Dihydrofolate reductase is the enzyme that reduces dihydrofolate to tetrahydrofolate, and the target here was a mammalian form.

Target sequence: MVRSLNCIVAVSQNMGIGKNGDLPWPPLRNEFRYFQRMTTTSSVEGKQNLVIMGKKTWFSIPEKNRPLKGRINLVLSRELKEPPQGAHFLARSLDDALKLTEQPELANKVDMIWIVGGSSVYKEAMNHPGHLKLFVTRIMQDFESDTFLPEIDLEKYKLLPEYPGVLSDVQEEKGIKYKFEVYEKND

The site combined a hydrophobic patch (F32, F35, I61, P62 and L68) with charged residues, including D22, R29, E31, R33, K56 and K64. The binder was a 66-residue miniprotein with three helices and a short C-terminal tail.

Starting binder: QPYPLSDSELEAAEEFFRQLRKEVREIYGEDSEEAQRILEQFMKDFREFFSSDGVDDLLFLLFYYR

This is the structural model for those sequences.
Amino acid sequence: MVRSLNCIVAVSQNMGIGKNGDLPWPPLRNEFRYFQRMTTTSSVEGKQNLVIMGKKTWFSIPEKNRPLKGRINLVLSRELKEPPQGAHFLARSLDDALKLTEQPELANKVDMIWIVGGSSVYKEAMNHPGHLKLFVTRIMQDFESDTFLPEIDLEKYKLLPEYPGVLSDVQEEKGIKYKFEVYEKND
Amino acid sequence: QPYPLSDSELEAAEEFFRQLRKEVREIYGEDSEEAQRILEQFMKDFREFFSSDGVDDLLFLLFYYR
């Protein structure tokens, strides 16, 4: 049985996702609560969602907030020899992480798989063959950035007109407008 | 005893930490273990004086990126 594989990312109008190790825009609390809700909520009793992130993203989380609560935390790294303190699993690549989820210790524990950054992990996932959804928050302004989301190939990814549990209306926080989109491919 | 912060005080704290992070990283390097240790200590001290859900969310958002 193939698990739902999902990316979740917020991106500026100019496709930026980072600036000097920070978000390019000011903190948006409700956008962050959306991230927490989507990555944490499982529809299958007795299971948790798995979050996959790169080493840089893991260490960007304040120590008090590691691991992300209510989720199984897997770190991708070719450099580390064991999971960093507080993380549950380590894998060397996305393919290895997916193989790990099929092992007996995880096969009946994982519901959704969520890729939560950074840019190289998004790139690896978005080019991964098979069924994938992209949960994209569109920040409707340009922001100076030095890290960018890869181009979303609209020949492969279809924008869904709506998705259960995802608000369709334009949101606004701190004078910044944004909207939630969900894309889907199956190749 | 922790002091609760208003929305305007949380915005001031946000700017303080943004500037602090920039300055610490300029001194010690962007990926420096020393820079990270210093920033973690400031966050810990701040949480001791201003313990609220708003403060914890703010610090999480400021230092977490995707």
């Amino acid at each position: 049985m193939v698990r739902s594989l999902n990316c979740i990312v917020a991106v500026s109008q100019n496709m930026g996702i980072g600036k000097n190790g920070d978000l390019p825009w000011p903190p948006l609390r409700n956008e962050f609560r959306y991230f927490q809700r989507m990555t944490t909520t499982s529809s299958v009793e007795g299971k948790q969602n798995l979050v996959i992130m790169g080493k840089k993203t893991w260490f960007s989380i304040p120590e008090k907030n590691r691991p992300l609560k209510g989720r199984i935390n897997l770190v991708l790294s070719r450099e580390l020899k064991e999971p960093p303190q507080g993380a549950h699993f380590l894998a060397r690549s996305l393919d290895d992480a997916l193989k790990l989820t099929e092992q007996p210790e995880l096969a009946n524990k994982v519901d959704m798989i969520w890729i939560v950054g950074g840019s190289s992990v998004y790139k690896e996932a978005m080019n991964h063959p098979g069924h994938l959804k992209l949960f994209v928050t569109r920040i409707m302004q340009d922001f100076e950035s030095d890290t960018f989301l890869p181009e979303i190939d609209l020949e492969k990814y279809k924008l869904l007109p709506e998705y259960p549990g995802v608000l369709s209306d334009v949101q606004e926080e701190k004078g910044i407008k944004y909207k939630f989109e969900v894309y889907e491919k199956n190749d | 005893q922790p002091y609760p912060l208003s929305d305007s005080e949380l915005e001031a704290a946000e700017e303080f930490f943004r500037q602090l992070r920039k300055e610490v990283r300029e001194i010690y390097g962007e990926d420096s273990e020393e820079a990270q240790r210093i920033l973690e200590q400031f966050m810990k001290d701040f949480r001791e004086f201003f313990s609220s859900d708003g403060v914890d969310d703010l610090l999480f958002l400021l230092f977490y990126y995707r």

All structures and effects described here came from a structural model and remain unverified predictions.

## Mutant 1: F60L

Binder F60, in the third helix, rested against target F32, I61, N65 and L68. Swapping it for leucine was predicted to stabilize the complex, and the mutant became the running best. L60 kept all but the I61 contact, while binder L10 and E14 reached target R29. A smaller hydrophobic side chain may have let the binder settle more comfortably.

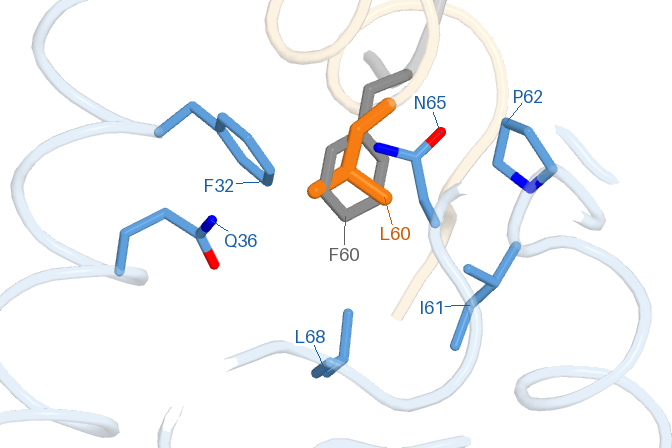
F60L near target F32, I61, N65 and L68, with the old side chain gray, the new one orange and target residues blue. These views use one predicted model apiece and draw its polar contacts as dashes; the discussion ignores those that don't recur across predictions.

## Mutant 2: L10A, R21I, D56Q, D57S

Binder L10 lay against target R29, R21 and D56 formed salt bridges with target D22 and K64, and D57 grazed target F32. Together, these swaps were expected to reduce affinity sharply, and the model found no reliable binding position. Lost charge pairs may have contributed, though no swap was tested alone.

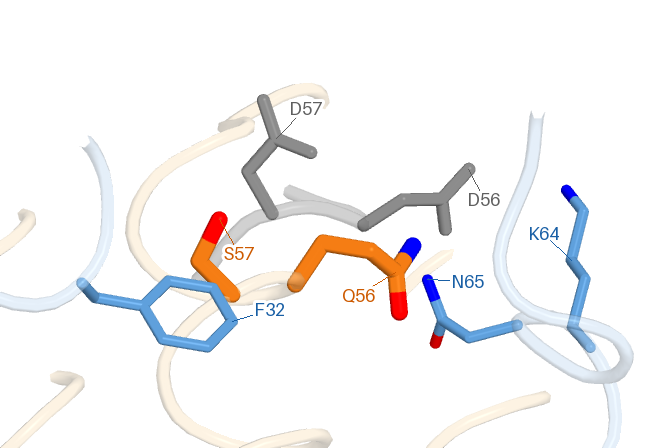
D56Q and D57S overlaid on the earlier pose, near target F32, K64 and N65.

## Mutant 3: Y64I

In the binder's tail, Y64 touched target F32, F35, T57 and I61. With isoleucine there, predicted affinity increased, and the swap was kept. I64 met target F32, I61 and L68, and neighboring binder Y65 gained a backbone hydrogen bond to target T57. A compact, nonpolar side chain probably suited this hydrophobic patch better than a large ring with a hydroxyl.

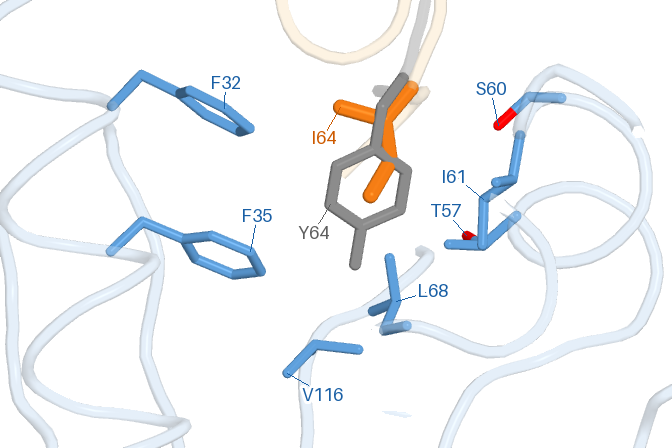
Y64I among target F32, F35, T57, I61 and L68.

## Mutant 4: L61M

Binder L61, in the third helix, sat against target P27, R29 and F32. Methionine was expected to enhance affinity and joined the running best. It touched the same residues, so the contacts did not explain the gain, although an unbranched, flexible chain may have fitted the space more easily.

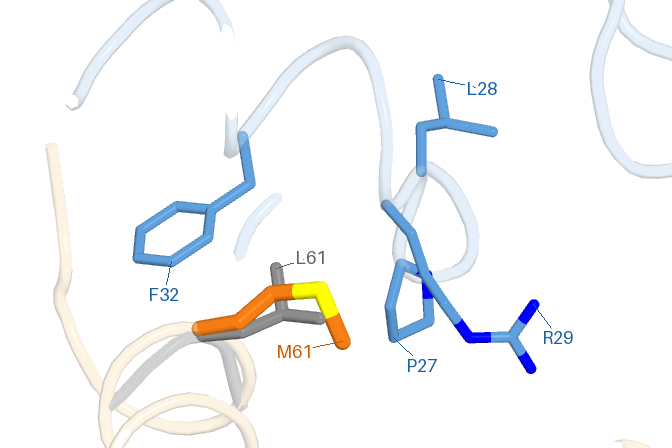
L61M beside target P27, R29 and F32.

## Mutant 5: R21K, E30I, M61A, Y65D

Binder R21 and E30 paired with target D22 and K56, and M61 touched target P27, R29 and F32. Binder Y65 lay along target G18, G21, D22 and K56 and hydrogen-bonded to T147. Predicted affinity barely moved, and the running best stood.

K21 preserved its salt bridge, I30 met target N20, and A61 retained only F32. D65 lost most of the tyrosine's contacts but kept its backbone hydrogen bonds to target T57 and S60. Those bonds may have mattered more than the ring, though gains and losses among the swaps could have canceled.

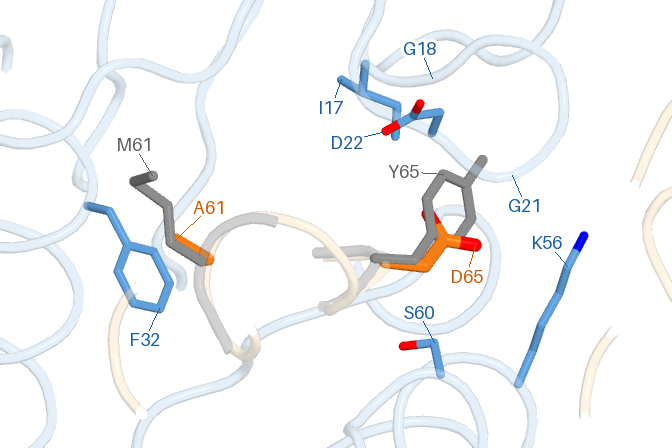
Y65D and M61A with target G18, G21, D22, F32, K56 and S60.

## Mutant 6: F63L

Binder F63, at the end of the third helix, leaned on target P62. The leucine swap was predicted to destabilize the complex severely, leaving no dependable pose. Aromatic rings stack well against proline, and leucine probably could not replace that flat face. The ring may also have supported the binder's own fold.

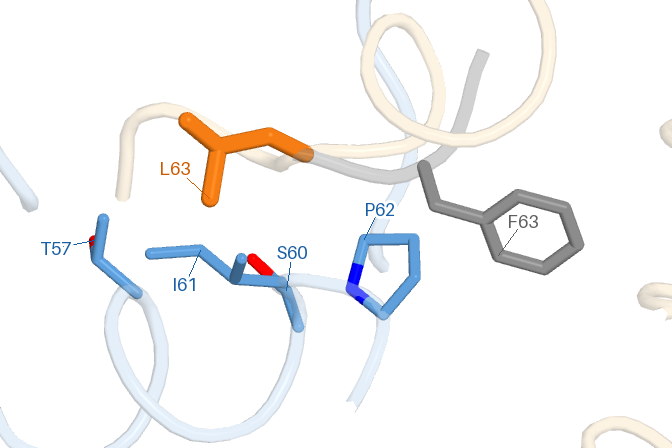
F63L overlaid on the earlier pose, beside target I61 and P62.

## Mutant 7: E14R, E40K, D56S, L60F

Binder E14 formed salt bridges with target R29 and K174, and E40 lay against target E63. The backbone of binder D56 bonded to target N65, while L60 occupied the hydrophobic patch. Predicted affinity decreased steeply, and the binder could not be placed with confidence. E14R plausibly turned attraction into repulsion, but it also came with the return of the less favored F60 and the other swaps.

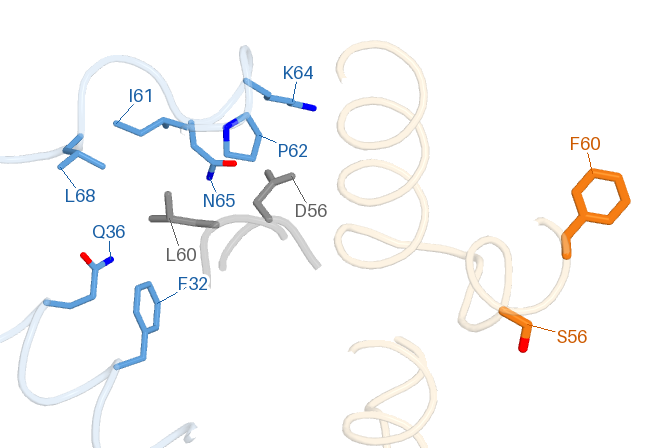
L60F and D56S overlaid on the earlier pose, near target F32, K64, N65 and L68.

## Mutant 8: E30K, L59Y, M61R, F63Y

Binder E30 paired with target K56, L59 brushed target P62, M61 touched target P27, R29 and F32, and F63 rested on P62. This combination was expected to reduce affinity greatly and gave no trustworthy arrangement. Arginine beside target R29, or added bulk around P62, could have been responsible.

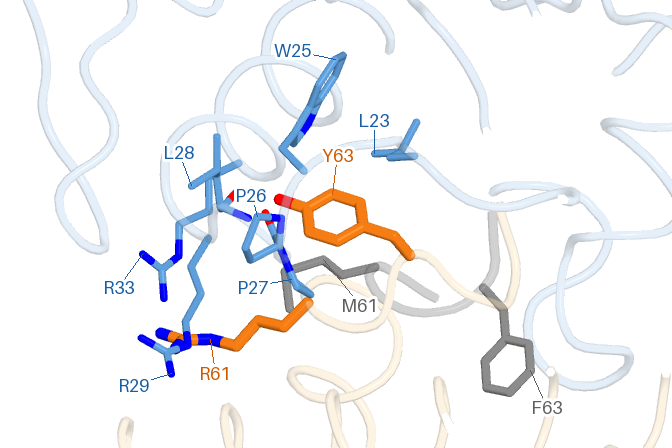
M61R and F63Y overlaid on the earlier pose, with target P27, L28, R29 and R33.

## Mutant 9: M61Y

This swap changed only binder M61, between target P27, R29 and F32. A large drop in predicted affinity followed, with no convincing pose. Since leucine, methionine and, among other swaps, alanine had been accommodated, the space was probably too tight for a rigid aromatic ring.

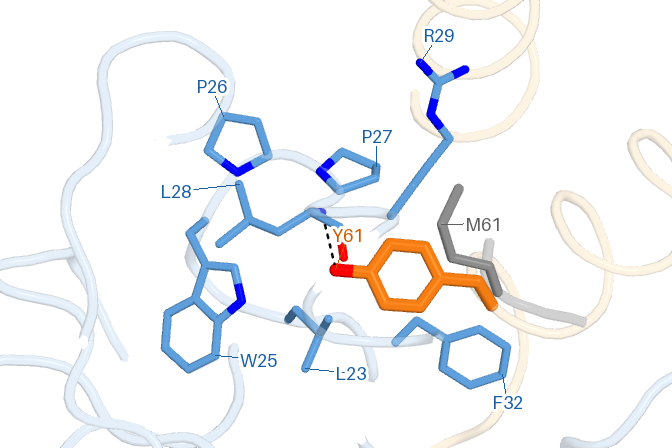
M61Y near target P27, L28, R29 and F32.

## Mutant 10: E30K

Binder E30, in the loop after the first helix, formed a salt bridge with target K56. Reversing its charge left predicted affinity essentially unchanged, and the swap was not kept. K30 only skimmed target N20. The bridge evidently added little, and this swap alone was unlikely to explain mutant 8.

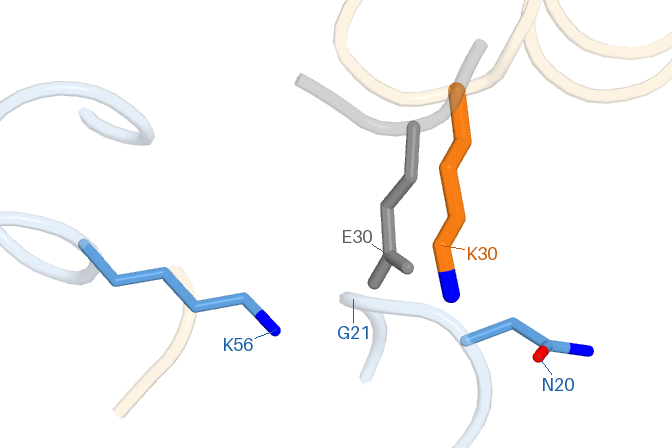
E30K near target N20, G21 and K56.

## Mutant 11: I64M

Binder I64 now nestled against target F35, I61 and L68. Methionine was predicted neither to stabilize nor to destabilize the complex appreciably, so isoleucine stayed. M64 made the same contacts, suggesting that either medium-sized aliphatic shape could serve.

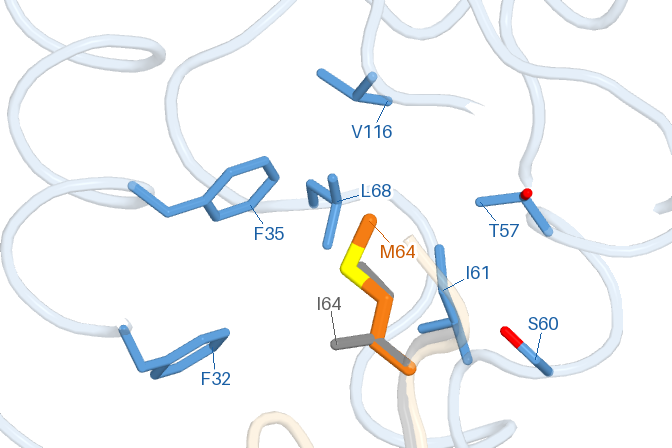
I64M among target F35, I61 and L68.

## Mutant 12: E30D

This swap shortened binder E30, the partner of target K56, while preserving its charge. Predicted affinity held level, and glutamate remained. D30 made no lasting contact with the target, again suggesting a dispensable salt bridge, perhaps because water competed for it.

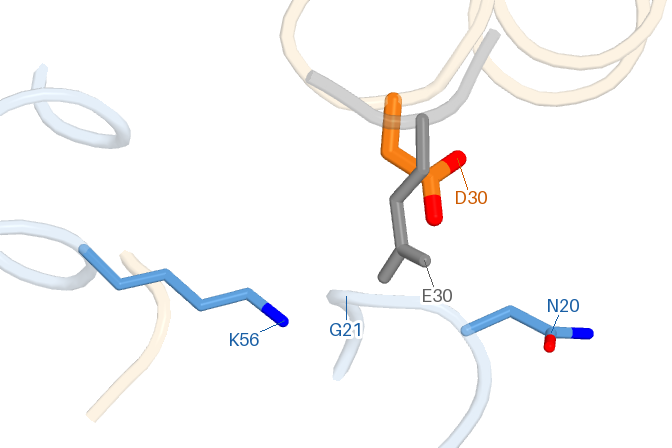
E30D with target N20, G21 and K56.

## Mutant 13: L10F, R21K, S52G, D57E

Binder L10 touched target R29, R21 paired with target D22, loop residue S52 had no steady partner, and D57 just reached target F32. The combination was predicted to stabilize the complex, and all its swaps were carried forward.

E57 lay against target R29 and F32 and formed salt bridges with R29 and R33, while binder E14 lost its bridge to R29. F10 and K21 kept their predecessors' partners, and G52 stayed clear of the target. Glutamate's longer reach offered a plausible explanation, but its contribution was not isolated.

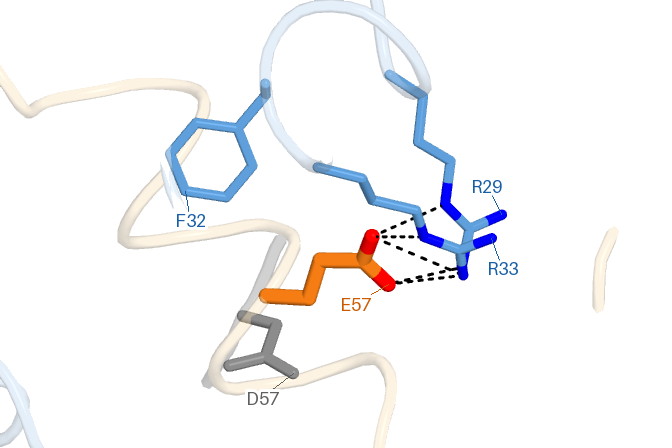
D57E beside target R29, F32 and R33.

## Mutant 14: Q19R

Binder Q19, in the first helix, had no persistent contact with the target. Arginine was expected to leave affinity much as it was and was not adopted. R19 found no partner either, consistent with a position outside the interface.

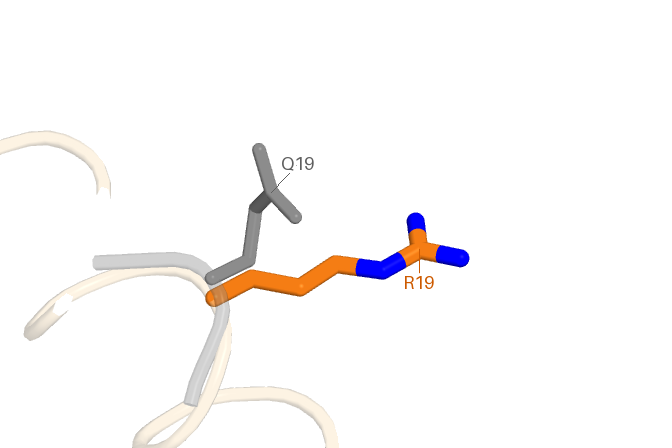
Q19R, with no target residue close enough to be drawn.

## Mutant 15: R66E

The binder's last residue, R66, touched target L23 and F35 and formed a salt bridge with target E31. With glutamate, predicted affinity decreased, so arginine stayed. E66 traded those contacts for a hydrogen bond to the backbone of target A10. That probably could not make up for the lost packing and charge pairing.

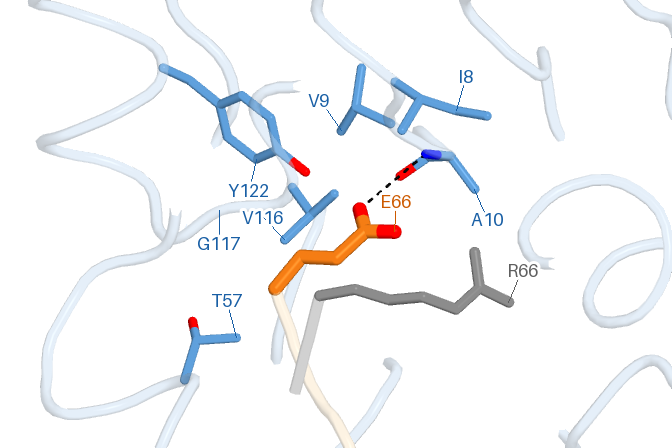
R66E near target V9, A10, V116 and Y122.

## Mutant 16: L59V

Binder L59, in the third helix, lightly touched target P62 and N65. Valine was expected to reduce affinity and was set aside. V59 did press against P62, but binder E40 stopped packing against target E63, and binder D56 bonded to target N65 without using its backbone. Valine is less suited to helices than leucine and may have shifted this segment.

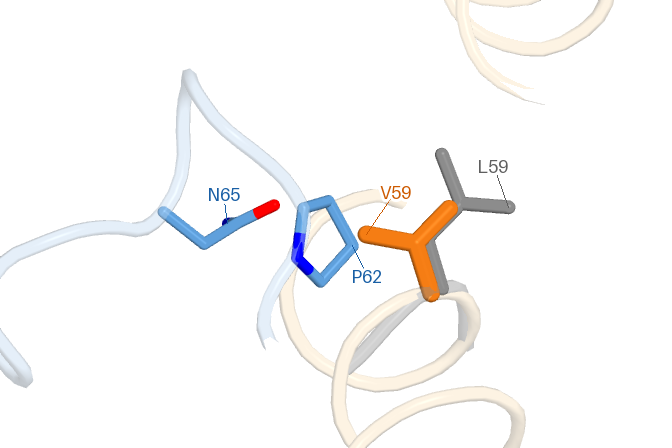
L59V beside target P62 and N65.

## Mutant 17: F10W, E14R, R47Q, E57R

Binder F10 rested on target R29, and R47 hydrogen-bonded to target N65. Binder E14 paired with target K174, and E57 with target R29 and R33. These swaps were predicted to destabilize the complex drastically, and no credible pose emerged. Placing arginines opposite positive target residues was a likely cause, although the other swaps may have contributed.

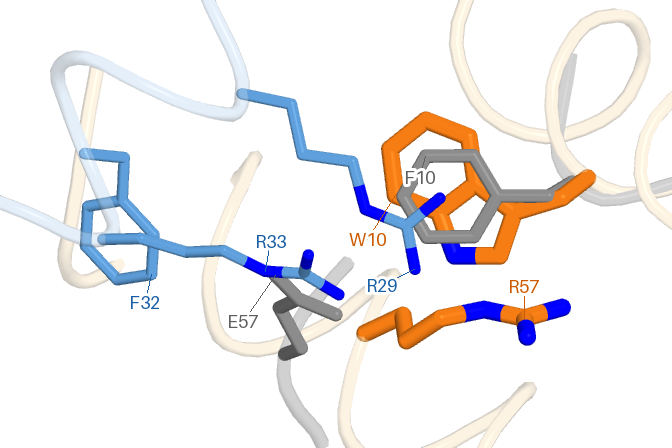
E57R and F10W overlaid on the earlier pose, near target R29, F32 and R33.

## What the predictions favored

The best design overall was mutant 13, carrying L10F, R21K, S52G, D57E, F60L, L61M and Y64I. Its interface was modeled with confidence, and its predicted affinity was far higher than that of the starting binder.

Final binder: QPYPLSDSEFEAAEEFFRQLKKEVREIYGEDSEEAQRILEQFMKDFREFFSGDGVDELLLMLFIYR

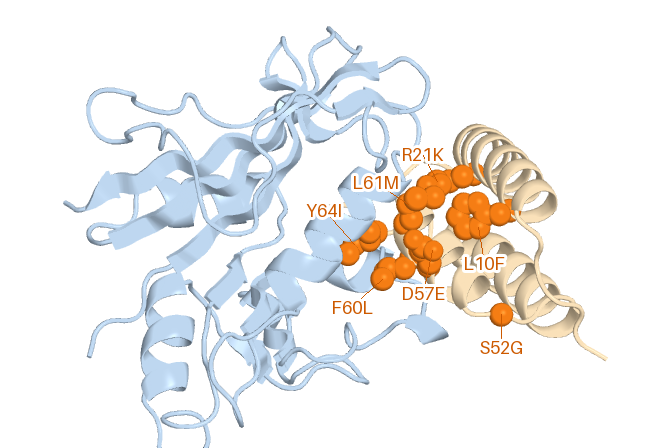
The final complex, with the target pale blue, the binder pale orange and side chains that differ from the start as orange spheres.

The binder's third helix and tail carried the interface. Against the target's hydrophobic patch and nearby P27, the predictions favored medium-sized aliphatic side chains: leucine at binder position 60, methionine at 61, and isoleucine or methionine at 64. Beside target P62, they preferred phenylalanine at 63 and leucine at 59.

They also favored arginine at 66 opposite target E31. Mutants with several swaps supported, less directly, glutamates at 14 and 57 facing target K174, R29 and R33, and a positive residue at 21 facing target D22. Binder positions 19 and 30 tolerated the swaps tried.

The changes to avoid, by these predictions, were aromatic rings at binder positions 60, 61 and 64, leucine at 63, valine at 59, and charge reversals at 66 and probably at 14 and 57.